This design starts from a nanobody set against ribosome-binding factor A from the Parcubacteria group. Structures and outcomes alike are computed, so every statement about binding is a prediction from a modeled interface.

Target: MDEKRIQRIQNTIQNELGRIIQEEFDIPPKTLISITKVEISPDKQNANIYVSIFPDEKRDHTIDLLKKGAGYLKSFLEKRIRMHPIPKLHFTYDKTIAQTSRVYALMKHRDTKKSNA

Starting nanobody: QVQLQESGGGLVQAGGSLRLSCAASGSTSSIHTMGWYRQAPGKEREFVAGITRYGSTNYADSVKGRFTISRDNDTVYLQMNSLKPEDTAVYYCAATESVLKDGLENPDYWGQGTQVTVSS

Predicted starting complex, target first:
Amino acid sequence: MDEKRIQRIQNTIQNELGRIIQEEFDIPPKTLISITKVEISPDKQNANIYVSIFPDEKRDHTIDLLKKGAGYLKSFLEKRIRMHPIPKLHFTYDKTIAQTSRVYALMKHRDTKKSNA
Amino acid sequence: QVQLQESGGGLVQAGGSLRLSCAASGSTSSIHTMGWYRQAPGKEREFVAGITRYGSTNYADSVKGRFTISRDNDTVYLQMNSLKPEDTAVYYCAATESVLKDGLENPDYWGQGTQVTVSS
């Protein structure tokens, strides 16, 4: 499978799975979920699904739900993509986005303290 | 690994009210959605109501406005008001690990059922 085809498959999974999550997944209250990257394993049996989750305190719970729901989410993906086999979904938190979110939270905290002091 | 136990069934006159309860035990941290199905004699089991961990509710059209589902942790309740003879059925508690909004389409776990009889 050439590099262009692999990238197209990864983009397709990212787009379709993102829509499935927004439409079908019971997202925890006040929680934002985005798929940031999809990596298919060399044997094409597994896909790493990198997600960003905001706010940070919702992260661990939401990741656990996504992991528990991976089979159901895969079933919807199978209905939308004519690819066989659909790889197993492995949800992983995107640490790069977590660092950015921490900086943003610090900036908001400082603004709140200035306003209230 | 999850057990569901219904209670609160019984005989009630038409127009009356009844409240069903279902308690989940075992590996309950995996449960996302709980709810109720019912089966009248000679009919297929049908969905009644469901409620997710985050409180999203879904109702069959035949019970909207009369039945209210609610949830307290691993216990789900079905308040049935304005009962009709056609509500007579065995009511089954159901649960799923599915994290989908309408996840009770294919429940993972079932209770034993509780009889509700609505007399004319």
């Amino acid at each position: 499978m050439d590099e262009k085809r692999i990238q197209r498959i990864q983009n397709t999974i990212q787009n379709e799975l993102g829509r499935i999550i927004q439409e079908e997944f019971d997202i925890p209250p006040k929680t934002l979920i985005s798929i940031t990257k999809v990596e298919i394993s060399p044997d094409k049996q597994n896909a790493n699904i990198y997600v960003s989750i905001f706010p940070d305190e919702k992260r661990d719970h939401t990741i656990d739900l996504l992991k528990k729901g991976a089979g159901y989410l895969k079933s919807f993906l199978e209905k939308r993509i004519r690819m066989h086999p659909i790889p197993k979904l492995h949800f992983t938190y995107d640490k790069t986005i977590a660092q950015t979110s921490r900086v943003y939270a610090l900036m908001k905290h400082r603004d709140t303290k200035k306003s209230n002091a | 690994q999850v057990q569901l136990q219904e209670s609160g069934g019984g005989l009630v006159q038409a127009g009356g009210s009844l409240r069903l309860s279902c308690a989940a035990s075992g590996s309950t941290s995996s449960i996302h959605t709980m709810g109720w199905y019912r089966q009248a004699p000679g009919k297929e089991r049908e969905f009644v109501a469901g409620i997710t961990r985050y409180g999203s509710t879904n109702y069959a059209d035949s019970v909207k406005g009369r039945f209210t589902i609610s949830r307290d942790n691993d216990t789900v309740y079905l308040q049935m008001n304005s009962l009709k003879p056609e509500d007579t059925a065995v009511y089954y508690c159901a649960a799923t690990e599915s994290v989908l909004k309408d996840g009770l389409e294919n429940p993972d776990y079932w209770g034993q059922g509780t009889q509700v009889t609505v007399s004319s």

Residues are numbered sequentially along each chain, with no antibody scheme.

The nanobody sits over the target's F25–P29 loop and neighboring helices. Its H32 (CDR1) and T52 (CDR2) hydrogen-bond to target D26, while its Y54 covers the loop and hydrogen-bonds to target H61. CDR3 runs past the target's E24, F25, Y72 and F76. Each mutant is compared with the best design so far, the incumbent.

What does Y54L/E97D do, in CDR2 and CDR3?

Result: Computed binding goes down, and the mutant cannot be placed reliably. Leucine lacks the ring that lies against target D26–P29 and L65, and cannot hydrogen-bond to H61. That may matter more than shortening E97, which only grazes target Y72, but the two change together.

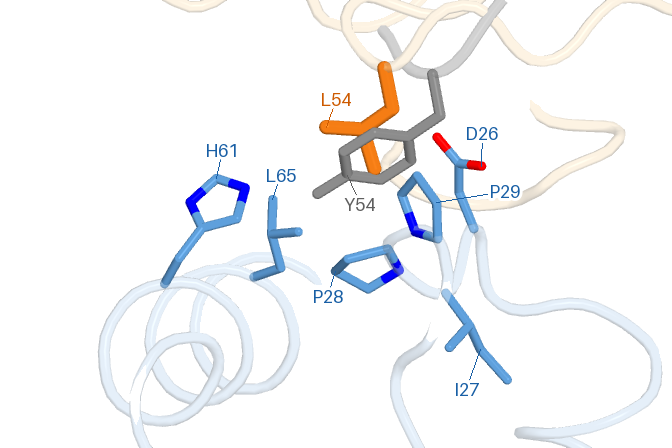
Y54L beside target D26–P29, H61 and L65, with the old side chain gray, the new one orange and the target blue. Each close-up shows one of several predicted models, with close polar atoms joined by dashes; the text goes by what most predictions agree on, which may be fewer bonds.

How does V99P fare in CDR3?

Result: It ranks better and becomes the incumbent. Valine touches target F25 and makes a backbone hydrogen bond with D26. Proline keeps both and also reaches L65, G69 and Y72, while binder L100 picks up F25. The compact ring probably fits this hydrophobic patch and steadies the loop.

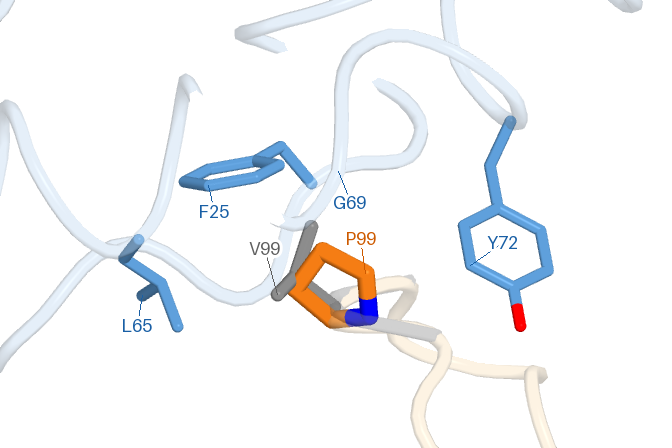
V99P with target F25, L65, G69 and Y72.

What about reversing a CDR3 charge with D102R?

Result: Predicted affinity is higher, and the mutation is kept. The aspartate sits near the target's E24, another negative charge. Arginine finds no lasting partner in this model, and binder P99 loses target L65, so relief of repulsion is the likely benefit.

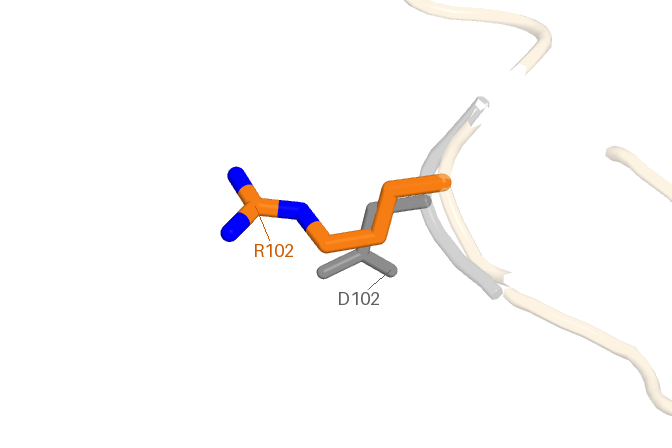
D102R, with no target residue close enough to be drawn.

What happens with S30W in CDR1?

Result: The mutant ranks worse. Serine has no persistent contact, whereas tryptophan leans on target K68. Binder P99 gains L65 and K68, and binder K101 bonds to the E23 backbone, but Y54 loses L65. These contacts do not clearly explain the decline.

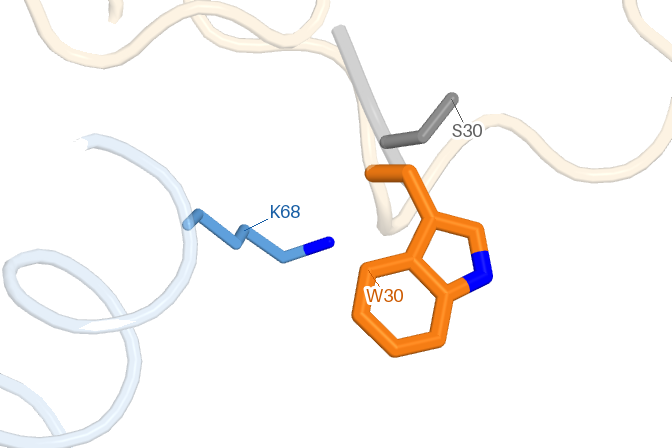
S30W next to target K68.

How does CDR3 respond to L100G/K101L?

Result: Computed binding goes up sharply, making this the incumbent. L100 had rested against target E24, F25, Y72 and F76, and K101 had run along Q22–D26, hydrogen-bonding to the backbone. Both replacements merely brush the target.

The gains lie elsewhere. Binder H32 reaches target L65 as Y54 leaves it, and the backbones of binder R53 and Y54 bond to D26. Binder R102 now makes a salt bridge with E24 and lies against F76. The pair may let the nanobody settle differently, though neither mutation can take the credit alone.

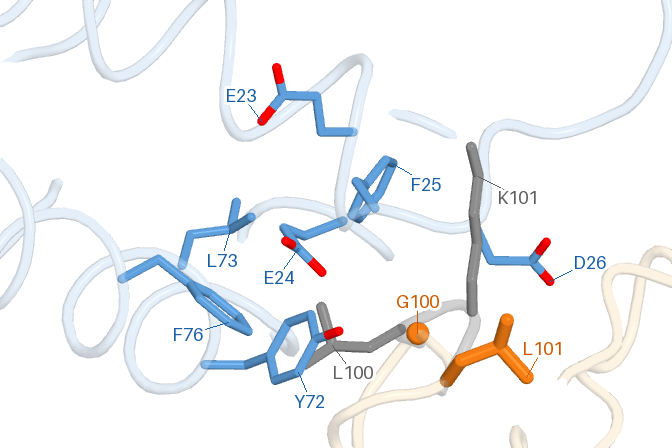
L100G/K101L with target E23–D26, Y72, L73 and F76.

Where does R102W lead?

Result: Predicted affinity is much lower. Tryptophan hydrogen-bonds to target E24 and, through its backbone, to Y72, but gives up the salt bridge and the F76 contact. The backbone bonds from binder R53 and Y54 to D26 also vanish. A positive charge seems to suit this spot, despite target K79 nearby.

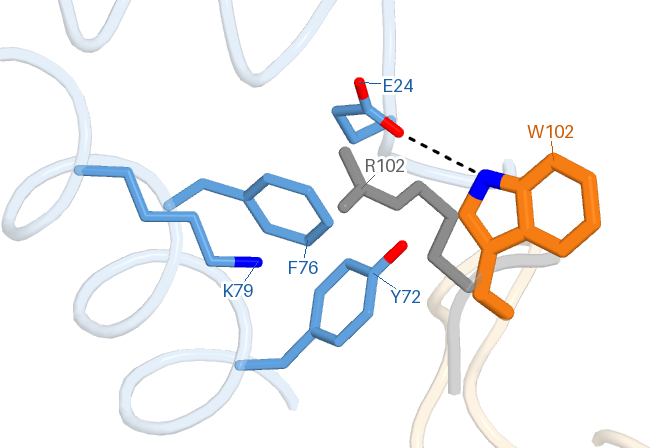
R102W among target E24, Y72, F76 and K79.

What is the effect of T52H in CDR2?

Result: It is predicted to be deleterious. Histidine still touches target D26 but loses threonine's hydrogen bond, and binder Y54 loses its backbone bond to the same residue. The small hydroxyl side chain probably fits around the aspartate better than a ring does.

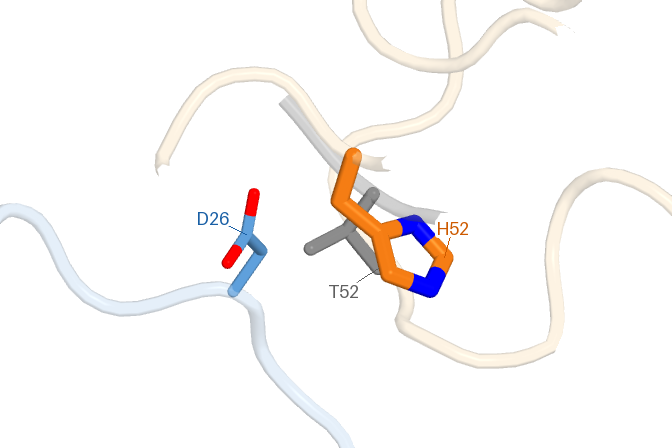
T52H beside target D26.

How does P99Y compare in CDR3?

Result: It ranks far worse, with no dependable binding position. Proline nestles among target F25, L65, G69 and Y72, a space that may be too tight for tyrosine.

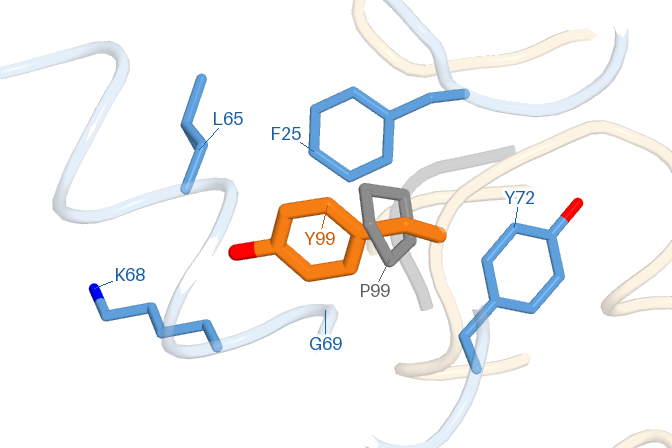
P99Y with target F25, L65, K68, G69 and Y72.

What comes of R53P/P99N, spanning CDR2 and CDR3?

Result: Computed binding drops steeply, and the placement is uncertain. Proline at 53 has no backbone NH to offer target D26, while asparagine at 99 brings a polar group to a hydrophobic patch. Either could be responsible.

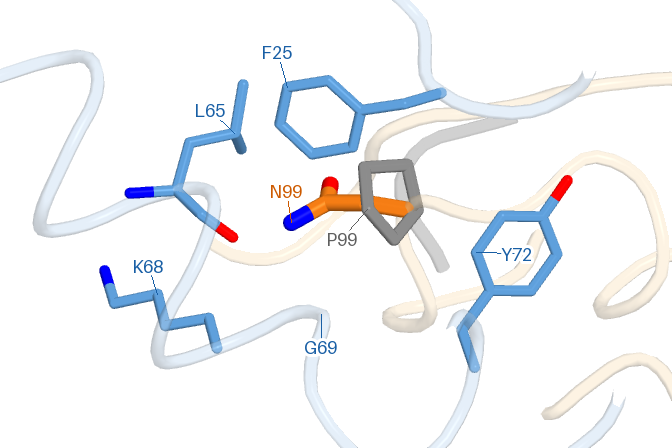
P99N, laid onto the earlier design's pose, near target F25, L65, K68, G69 and Y72.

What does P99I/L101Y do within CDR3?

Result: Predicted affinity is far lower, and the model settles on no clear arrangement. Isoleucine is hydrophobic but lacks proline's backbone constraint, and tyrosine adds bulk where leucine only skims target E24 and Y72. Their effects cannot be separated.

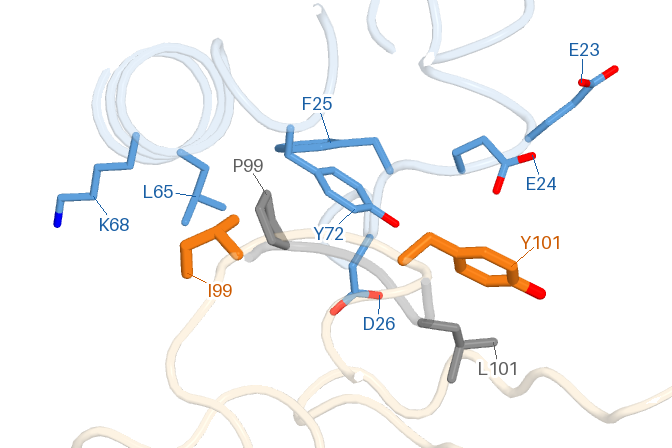
P99I/L101Y with target E23–D26, L65, K68 and Y72.

And the CDR2 and CDR3 pair T52Y/P99D?

Result: The pair is predicted to be strongly deleterious, leaving no trustworthy pose. Tyrosine replaces a small hydrogen-bond partner of target D26, and aspartate puts a negative charge near both D26 and the hydrophobic patch. Both are plausible causes.

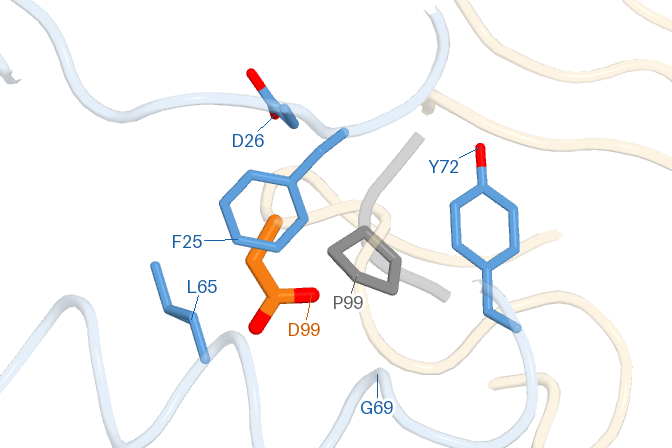
P99D near target F25, D26, L65, G69 and Y72.

What if P99V restores the original CDR3 residue?

Result: Computed binding goes down substantially. Valine retains target F25 and the D26 backbone bond but loses L65, G69 and Y72. Binder H32, R53 and S98 also shed contacts. This lone reversal suggests that the site needs proline's shape or rigidity as well as hydrophobicity.

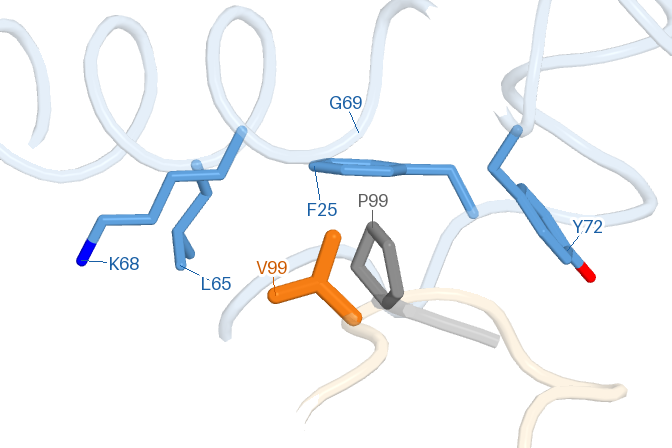
P99V with target F25, L65, K68, G69 and Y72.

How about restoring its neighbor too, with P99V/G100L?

Result: This mutant ranks far worse. Leucine regains target E24, F25, Y72 and F76, but valine touches only F25 and K68 besides its D26 backbone bond. The backbone bonds from binder R53 and Y54 to D26 are gone. Since P99V is costly by itself, leucine's share is unclear.

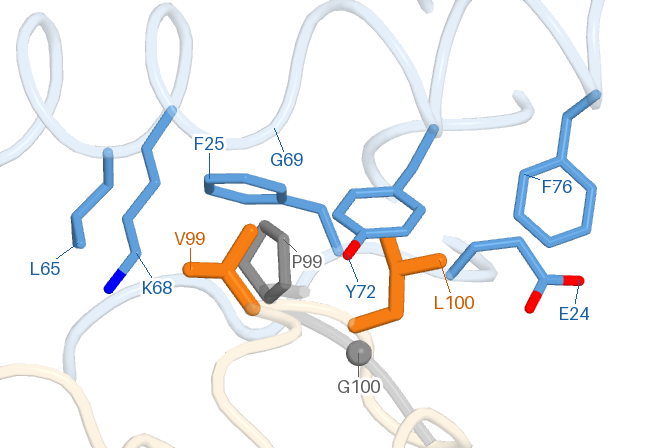
P99V/G100L with target E24, F25, L65, K68, G69, Y72 and F76.

What does R53Q change in CDR2?

Result: It is predicted to be neutral, so the incumbent stays. Glutamine keeps the hydrogen bond to target D26. That bond comes from the backbone, which probably explains why the swap matters little.

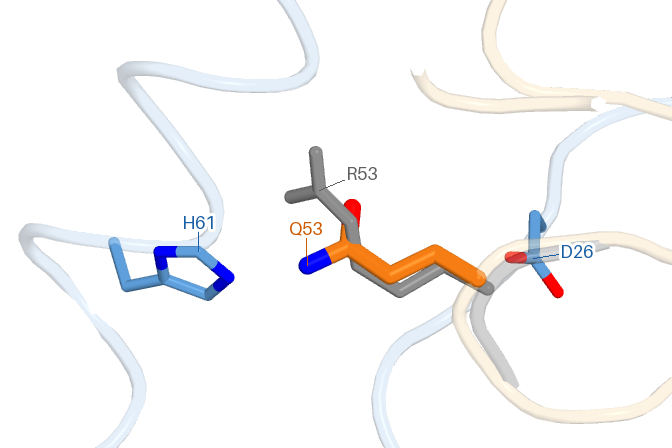
R53Q near target D26 and H61.

How does Y54A/L101D fare across CDR2 and CDR3?

Result: Predicted affinity falls a long way, and the mutant has no reliable placement. Alanine removes the ring covering target D26–P29 and the bond to H61, while aspartate adds a negative charge near target E24. Both may contribute.

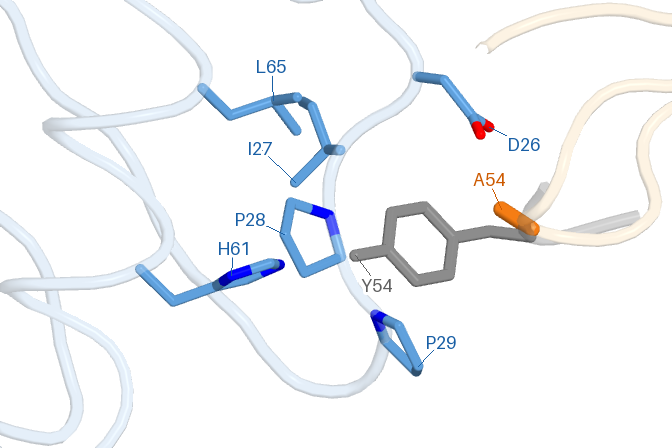
Y54A, laid onto the earlier design's pose, with target D26–P29, H61 and L65.

What happens with G100I in CDR3?

Result: Computed binding goes down. Isoleucine contacts target E24, F25, Y72, L73 and F76, much more than glycine does. However, binder P99 loses Y72, and R53 and Y54 lose their backbone bonds to D26. Bulk here seems to buy local contact at the expense of the wider fit.

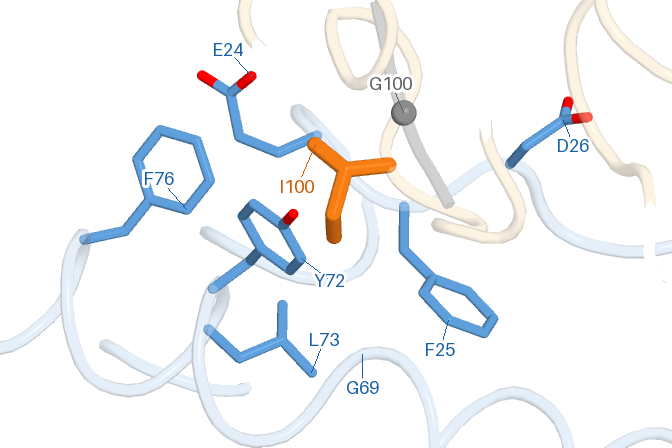
G100I with target E24–D26, G69, Y72, L73 and F76.

What is the effect of H32K in CDR1?

Result: It ranks far worse, and its position on the target is unresolved. Histidine hydrogen-bonds to target D26 and rests against L65. Lysine's charge might look suited to an aspartate, but its flexible chain probably cannot reproduce the ring's fit.

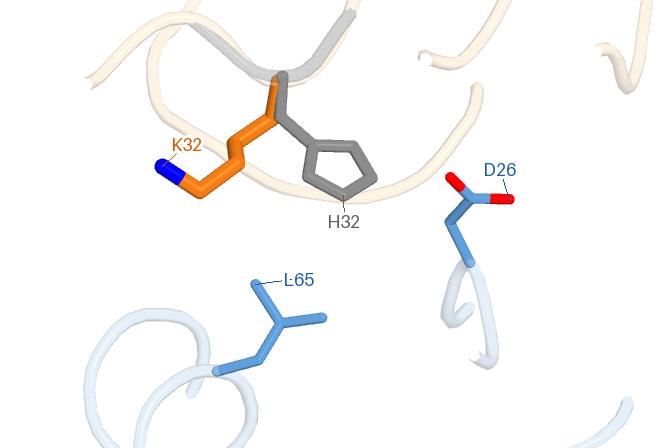
H32K, laid onto the earlier design's pose, beside target D26 and L65.

How does Y54V compare in CDR2?

Result: It is predicted to be highly deleterious, with no convincing pose. Valine is likely too short to cover target D26–P29 and has no hydroxyl for H61. This single mutation supports the importance of tyrosine, which the earlier pairs could only suggest.

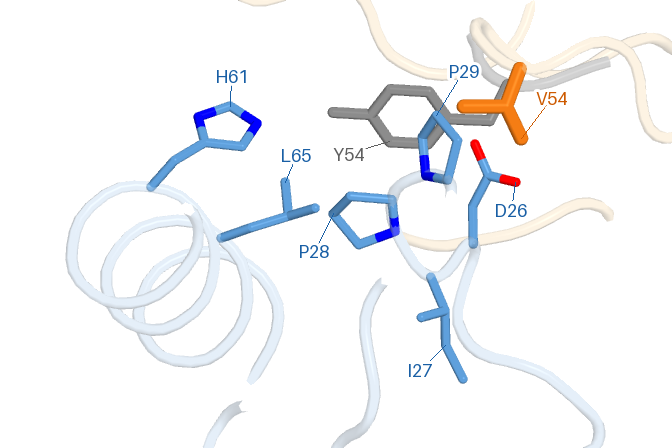
Y54V, laid onto the earlier design's pose, with target D26–P29, H61 and L65.

The best design overall carries V99P/L100G/K101L/D102R. It ranks far better than the start, and its interface is modeled with confidence.

Final nanobody: QVQLQESGGGLVQAGGSLRLSCAASGSTSSIHTMGWYRQAPGKEREFVAGITRYGSTNYADSVKGRFTISRDNDTVYLQMNSLKPEDTAVYYCAATESPGLRGLENPDYWGQGTQVTVSS

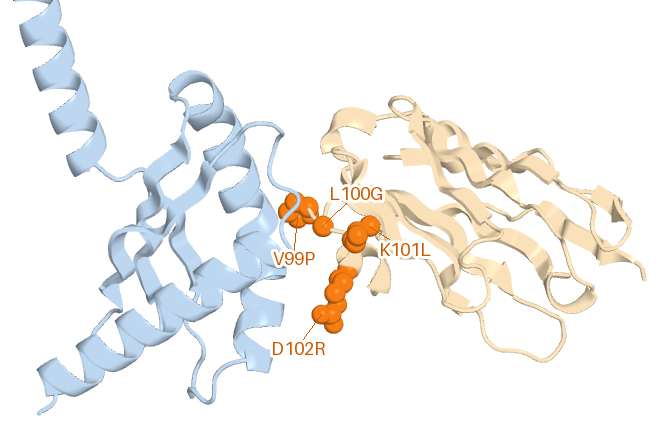
The final complex, with the target pale blue, the binder pale orange and the side chains that differ from the start as orange spheres.

The predictions favor a binder that surrounds the target's D26 with hydrogen bonds, from the H32 and T52 side chains and the backbone at 53, 54 and 99. They favor histidine at 32, a small hydroxyl at 52, and tyrosine at 54 to cover the loop and reach target H61. Position 53 accepts glutamine as readily as arginine.

In CDR3, they favor proline at 99 against target F25, L65, G69 and Y72, with S98 alongside Y72. Glycine at 100 paired with leucine at 101 does best, as does arginine at 102 facing target E24. They disfavor negative charge near E24, bulk at 30, 52 or 100, a smaller residue at 54, and every tested replacement of P99. Extra local contacts are a poor trade in these models when they cost the hydrogen bonds around D26.